The target is the sulfur carrier subunit of a bacterial molybdopterin synthase, an enzyme that helps build the molybdenum cofactor. Its binding site spans helices, strands and loops, mixing charged side chains with hydrophobic patches.

Target sequence: MKIFLKYFSIYRDRFQKEEATRDYPSASSIKEIFLSHFQEGEDVEKFLKYTRFAVNAEFVPIETILNEGDELVFIPPVSGG

Starting antibody Fv: VH: QVQLQQSGAELVKPGASVKISCKASGVTNKFYYMNWVKQRPGKGLEWIGQISLYSGRTNYNGKFKGKATLTADKSSSTAYMQLSSLSSEDSAVYFCARIQHGAPGILFAYWGQGTSVTVSS VL: DIQMTQTTSSLSASLGDRVTISCRASQDISKELNWYQQKPDGTVKLLIYYASRLYSGVPSRFSGSGSGTDYSLTISNLEQEDIATYFCQQTYSKPSTFGGGTKLEIK

A model of the two together, with the target as the first chain:
């Protein structure tokens, strides 16, 4: 399953990339994709608490199952910088 | 410190099946993918497929679909690969490798020691 | 599938030399290229990711460069422990594919 990822703000800086195309197992959820971006031992709970997710320009829950060709965006807190 | 320990060498007859394991230690994050790679002498390396240790979902190189079956036991942090209908072309060293997506690119940062499978004639 | 080509299958060099190993992709892979070291005992270690990023714990005498279809690994000040086979890998498109390897010998 091919997914188009977009990284903004803190995520662009953290992952040193604005976008990526990735192949995941079919029926992968946003939750497992997002959390696979973090290193062993990181405290991911703060990222889970404050991050919103969009698929094809629509906000969706973290449990959303993705489809072939979906565009997934990790949206950090609004007043970030 | 993450380490991947694979099961020992296998000597098997044509037409049989074999199941090899890859146990991860030093792991606290279960949101990763275990990948499998085949290395035949003189043939280089071939990606077989991956399995999510969180969900058990898989995707395969189409070349290995029907040959390899990936499974996992999340509670023991162990991934398995079963190879079916073995022939001489399946004689190889098989590696597991853990990947992360969080840096630019995809990192195969942790590799098992390899498992030799020899299919006797 | 994206074909990865390492045209040099073996390379001989002296201790302290600088060597460069080349890798070419059959299409643009947008720097999604890794380099690996496989020691004679078969163990595999990641050296370089994203064409030029040094993996943690890897000596700084290893460096990577390239973009588009053309990539290289450079090893400065060769040491005895650098006797190994070196592979490139693209992670741009499924299935991920590897170069045929370049065996490095010290002489």

Numbering runs sequentially along each chain, rather than following an antibody scheme. Every structure and binding outcome here was computed, not measured.

## Heavy-chain H101D + G102L

In CDR-H3, His101 rested against the target's Ser36 and His37, while Gly102 grazed Arg14, Phe15 and His37. The variant was predicted to perform far worse than the starting design, which remained the current lead.

No reliable binding geometry emerged. Trading a ring for a carboxylate may have removed useful packing, or leucine may have crowded the loop.

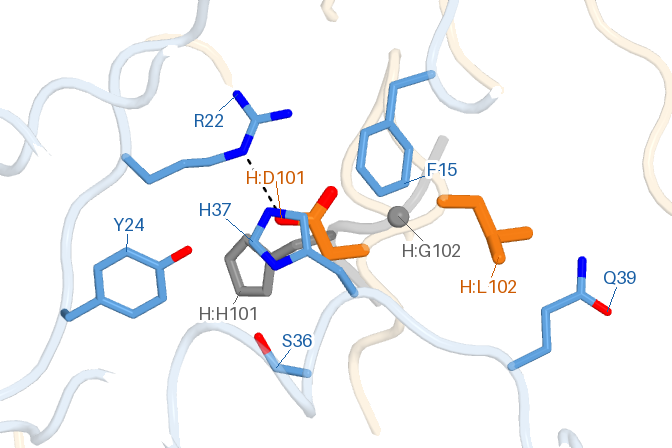
Heavy-chain H101D + G102L near target Phe15, Ser36 and His37, with old side chains gray, new ones orange and target residues blue. Here and below, any dashes link polar atoms that lie close in one sampled model; only those that persist from model to model count as bonds in the text.

## Heavy-chain S55E + R57V

In CDR-H2, Ser55 hydrogen-bonded to the target's Glu32. Arg57 formed a salt bridge with that glutamate, touched Pro25 and Ala27, and bonded to Ala27's backbone. Computed binding was much weaker.

The antibody could not be placed with confidence. Removing a positive charge and adding a negative one beside target Glu32 plausibly turned attraction into repulsion.

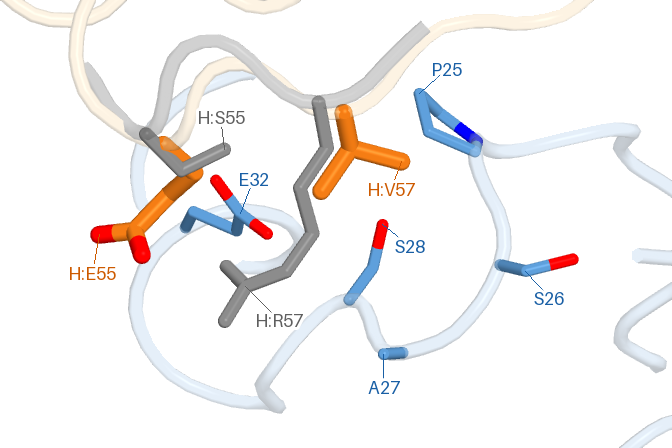
Heavy-chain S55E + R57V overlaid on the lead's pose, near target Pro25, Ala27 and Glu32.

## Heavy-chain Q100W + light-chain E32Y

Heavy-chain Gln100 only brushed the target's Gln39, whereas light-chain Glu32 formed salt bridges with target Lys17 and Arg22. This pair was predicted to impair binding severely.

The modelled arrangement was unreliable. Tyrosine cannot replace a carboxylate between two positive charges, which may explain the loss, though tryptophan's bulk could also have contributed.

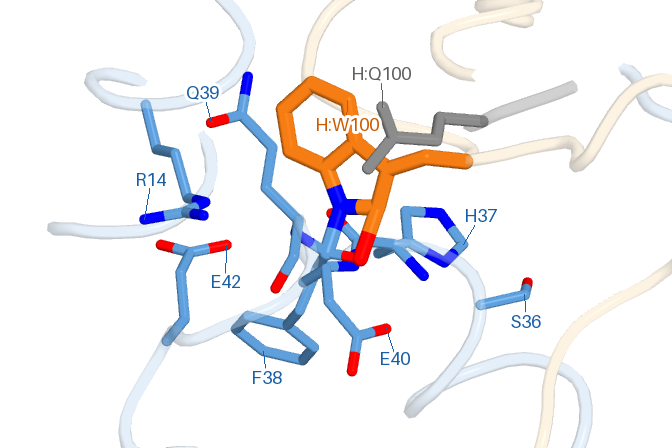
Heavy-chain Q100W near target His37, Phe38 and Gln39.

## Heavy-chain Y54G + R57Q

Tyr54 lay against the target's Glu32, and Arg57 bridged to it while contacting Pro25 and Ala27. My read on the prediction: probably a large loss in affinity.

No trustworthy complex resulted. Glycine removes the ring and glutamine the charge, so CDR-H2 may have lost two holds on the same glutamate.

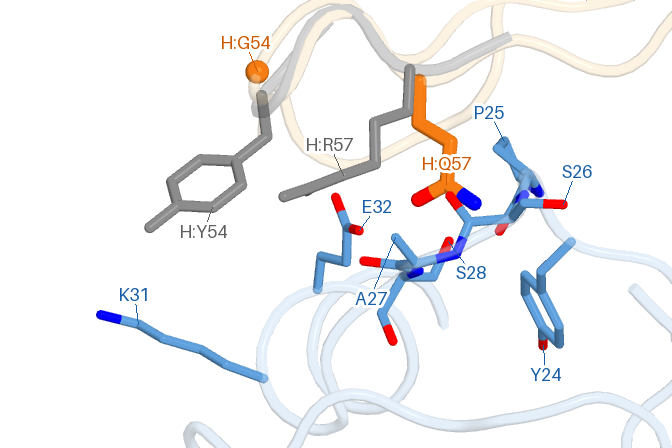
Heavy-chain Y54G + R57Q overlaid on the lead's pose, near target Pro25, Ala27 and Glu32.

## Heavy-chain N29F + Q100R

Asn29 in CDR-H1 hydrogen-bonded to the backbone of target Phe38 and, through its own backbone, to Glu40. Gln100 skimmed target Gln39. Modelled association was strongly disfavored relative to the current lead.

The binding mode was uncertain. Phenylalanine has no side-chain hydrogen-bond donor to replace asparagine's, and arginine may have been too long for position 100.

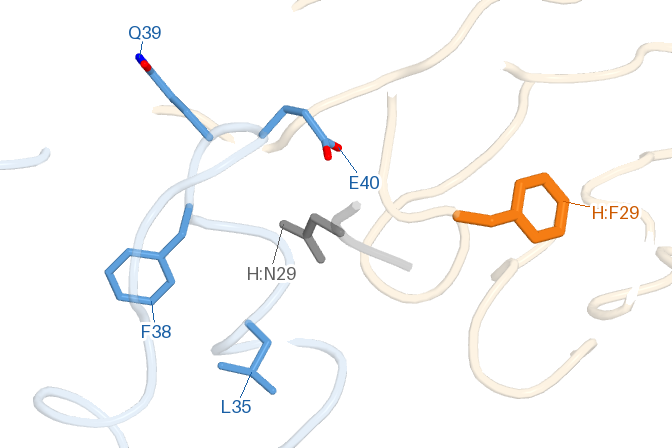
Heavy-chain N29F overlaid on the lead's pose, near target Leu35, Phe38 and Glu40.

## Heavy-chain S52T + S55I

Both serines hydrogen-bonded to the target's Glu32. Against the target, this variant showed a steep predicted loss in affinity.

Its placement was unresolved. Isoleucine lacks a hydroxyl, and although threonine keeps one, two branched side chains may have fitted poorly around the carboxylate.

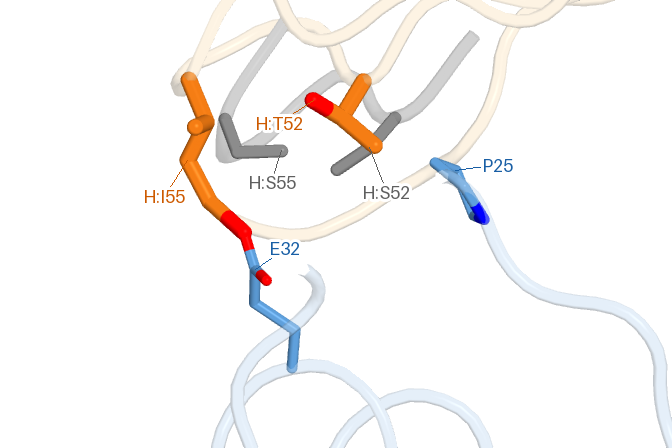
Heavy-chain S52T + S55I near target Pro25 and Glu32.

## Heavy-chain F31D + light-chain E32N

Heavy-chain Phe31 leaned on the target's Glu32 and Leu35, while light-chain Glu32 paired with target Lys17 and Arg22. The variant was expected to perform far worse than the current lead.

No dependable structure emerged. Aspartate put negative charge near a target glutamate and asparagine removed it from a basic patch, so either could have been responsible.

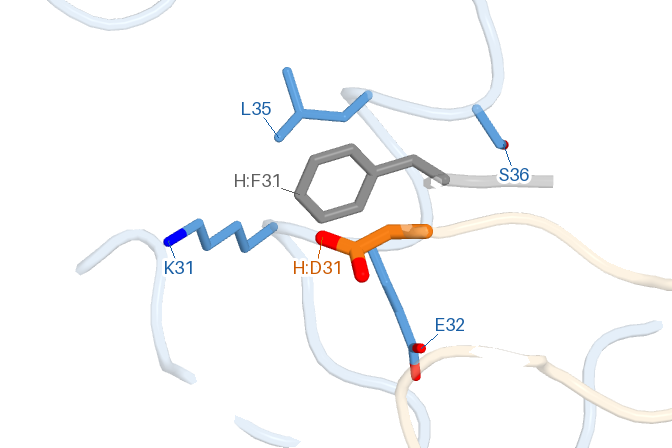
Heavy-chain F31D overlaid on the lead's pose, near target Glu32 and Leu35.

## Heavy-chain F31Y + light-chain K94L

Heavy-chain Phe31 covered the target's Glu32 and Leu35. Light-chain Lys94 touched target Asp23 and bonded to it through its own backbone. Computed binding was tighter, and this variant became the current lead.

Both new residues kept those contacts, suggesting that position 94 did not need its charge. Elsewhere in the heavy chain, Arg98 gained packing against target Glu40 and Ala103 against Gln16, while Gln50 lost its bond to Asp23's backbone. These shifts did not clearly explain the gain.

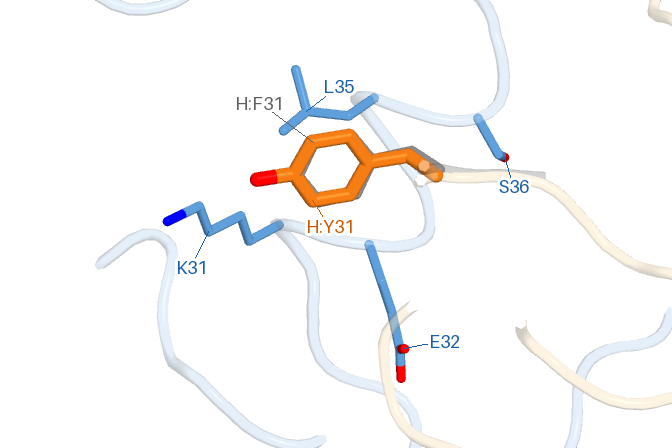
Heavy-chain F31Y near target Glu32 and Leu35.

## Heavy-chain Y33F + A103G

Tyr33 sat against the target's Tyr24, Pro25 and Ser36, and Ala103 against Phe15 and Gln16. The pair was predicted to improve binding, and both substitutions were carried forward.

Phe33 kept all three contacts without a hydroxyl. Gly103 only grazed target Arg14 and Phe15, but neighboring Pro104 now pressed against Gln16 and gained backbone hydrogen bonds to Lys17 and Arg22. Glycine may have let CDR-H3 settle more favorably, though neither substitution was tested alone.

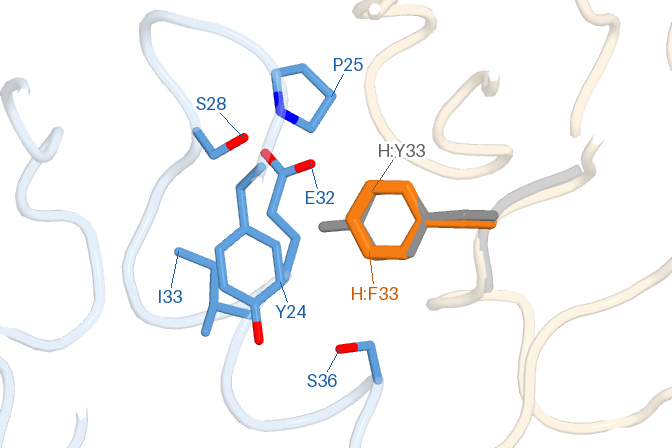
Heavy-chain Y33F near target Tyr24, Pro25 and Ser36.

## Heavy-chain S52K + light-chain R53Y

Heavy-chain Ser52 hydrogen-bonded to the target's Glu32, and light-chain Arg53 to its Gln16. My reading of the model: probably a major drop in predicted affinity.

The docking was too uncertain to interpret. Lysine complements glutamate in charge but may have been too long for a serine's space, and tyrosine may have missed the bond to Gln16.

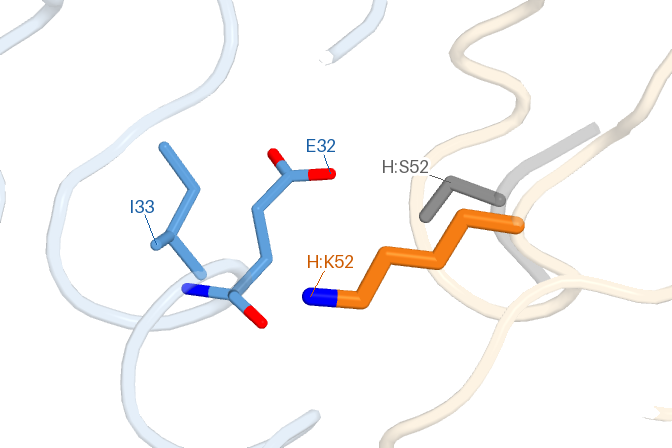
Heavy-chain S52K overlaid on the lead's pose, near target Glu32 and Ile33.

## Heavy-chain V27A + F33H

Val27 touched the target's Glu40, and Phe33 spanned Tyr24, Pro25 and Ser36. Predicted association was heavily disfavored relative to the current lead.

Ala27 scarcely reached Glu40, His33 retained only Pro25, and heavy-chain Pro104 lost its packing against target Lys17. The smaller, more polar histidine apparently covered this patch less well than tyrosine or phenylalanine.

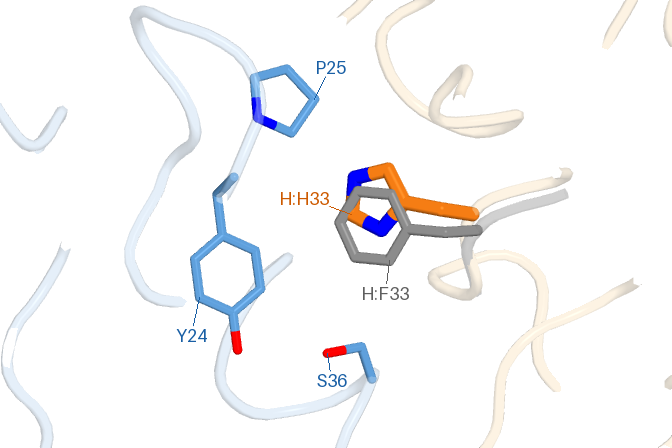
Heavy-chain F33H near target Tyr24, Pro25 and Ser36.

## Heavy-chain N29Y + G102T

In the current lead, Asn29 bonded to the backbones of target Leu35 and Phe38, and through its own backbone to Glu40. Gly102 had no persistent contact. The variant showed a predicted gain in affinity and took over as the lead.

Tyr29 kept the Leu35 bond and nestled against Leu35, Phe38, Gln39, Glu40 and Val44, although heavy-chain Val2 and Thr28 lost their Glu40 contacts. Thr102 made no lasting contact. Tyrosine plausibly helped by combining a broad ring with the donor phenylalanine lacked, but an indirect effect of threonine remained possible.

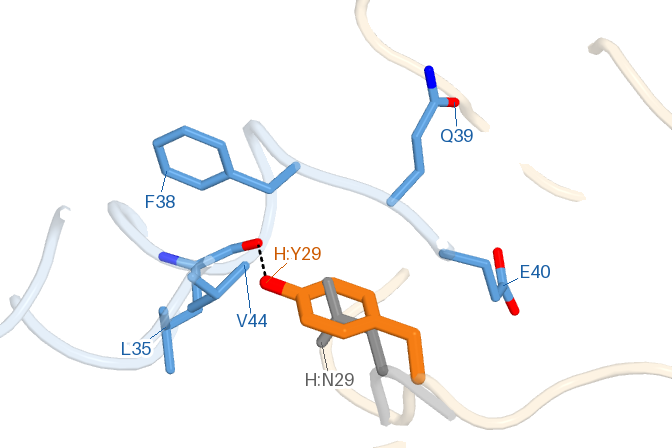
Heavy-chain N29Y near target Leu35, Phe38, Gln39, Glu40 and Val44.

## Heavy-chain Y31W + R98Q

Tyr31 rested on the target's Leu35, and Arg98 formed a salt bridge with its Glu40. This variant was predicted to fare far worse than the current lead.

Trp31 kept Leu35 and added target Lys31, and heavy-chain Thr28 regained its bonds to Glu40. Gln98, however, made no stable contact. The missing salt bridge was the likelier cause, though tryptophan could not be cleared.

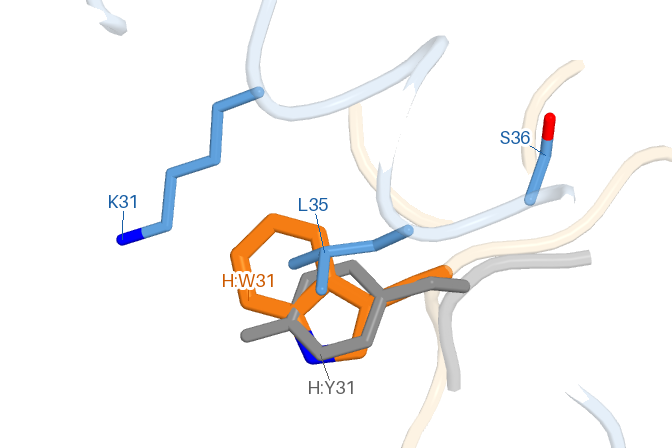
Heavy-chain Y31W near target Lys31 and Leu35.

## Heavy-chain P104I + light-chain Y50M

Heavy-chain Pro104 lay against the target's Gln16 and Lys17, with a backbone bond to the latter. Light-chain Tyr50 also flanked Lys17. Computed binding was far weaker.

Ile104 kept the bond but shifted its packing to target Phe15. Met50 hardly reached Lys17, and light-chain Glu32 lost its salt bridge to that lysine. Loosening the hold on Lys17 probably outweighed the bonds that heavy-chain Thr28 and Tyr29 gained to target Glu40.

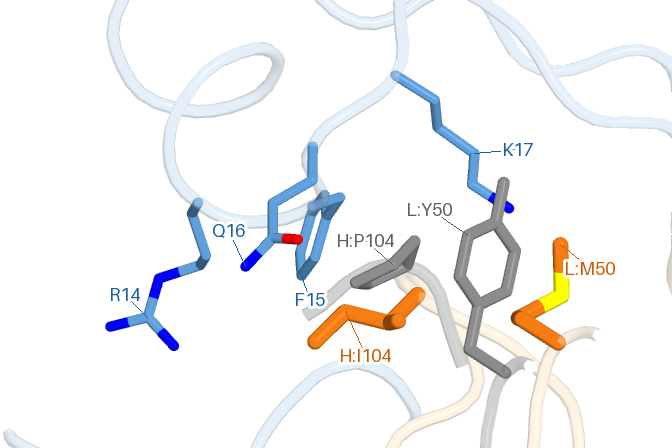
Heavy-chain P104I + light-chain Y50M near target Phe15, Gln16 and Lys17.

## Heavy-chain Y29N + P104Y

Tyr29 contacted the target from Leu35 to Val44, while Pro104 engaged Gln16 and Lys17. The pair was expected to damage binding badly.

Asn29 bonded to Leu35 and Glu40, and heavy-chain Val2 and Thr28 recovered their Glu40 contacts, but the ring's packing vanished. Tyr104 touched and bonded to Gln16 only. Light-chain Glu32 lost its bridge to target Lys17, light-chain Arg53 its bond to Gln16, and heavy-chain Arg57 its contact with Pro25. Proline's rigidity may have organized this region, though the reversion at position 29 probably cost something too.

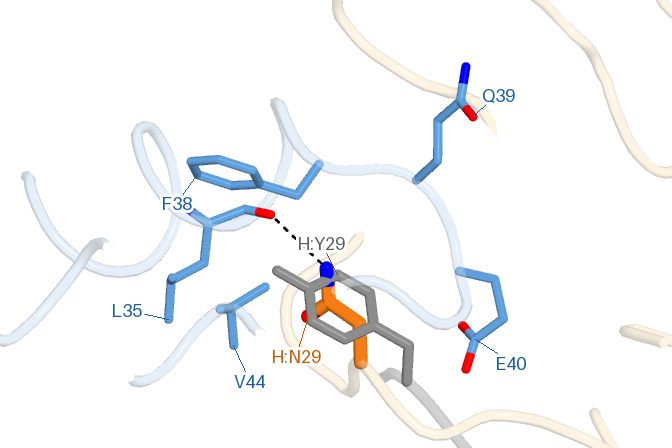
Heavy-chain Y29N near target Leu35, Phe38, Glu40 and Val44.

## What the predictions favor

The best design carried heavy-chain N29Y + F31Y + Y33F + G102T + A103G and light-chain K94L. It was predicted to bind far better than the start, with a confidently modelled interface.

Final sequence: VH: QVQLQQSGAELVKPGASVKISCKASGVTYKYYFMNWVKQRPGKGLEWIGQISLYSGRTNYNGKFKGKATLTADKSSSTAYMQLSSLSSEDSAVYFCARIQHTGPGILFAYWGQGTSVTVSS VL: DIQMTQTTSSLSASLGDRVTISCRASQDISKELNWYQQKPDGTVKLLIYYASRLYSGVPSRFSGSGSGTDYSLTISNLEQEDIATYFCQQTYSLPSTFGGGTKLEIK

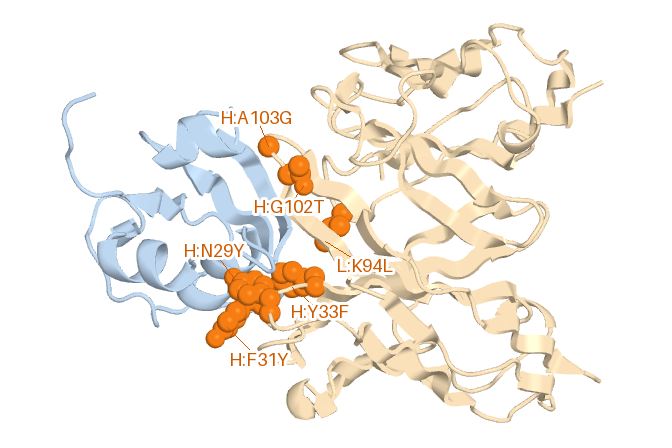
The whole final complex, with the target pale blue, the antibody pale orange and side chains that differ from the start as orange spheres.

Because substitutions came in pairs, individual preferences remain inferences. The predictions favor aromatic rings in CDR-H1: tyrosine at heavy-chain 29 to bond with target Leu35's backbone and cover Phe38 through Val44, tyrosine at 31 against Leu35, and phenylalanine at 33 over Tyr24, Pro25 and Ser36.

They also favor keeping the polar anchors. Target Glu32 suits the small hydroxyls of heavy-chain Ser52 and Ser55, with Tyr54 alongside and Arg57 reaching Ala27's backbone. Target Glu40 suits heavy-chain Arg98. Target Lys17 and Arg22 suit acidic light-chain Glu32, with light-chain Tyr50 against Lys17 and Arg53 bonding to Gln16. In CDR-H3, the preferred arrangement retains Gln100 and His101 and places flexible Gly103 before rigid Pro104.

The changes to avoid, on these predictions, are adding acids near target Glu32, enlarging the CDR-H2 serines, neutralizing the partners of Glu40 or Lys17, and replacing heavy-chain Pro104 with a bulkier residue.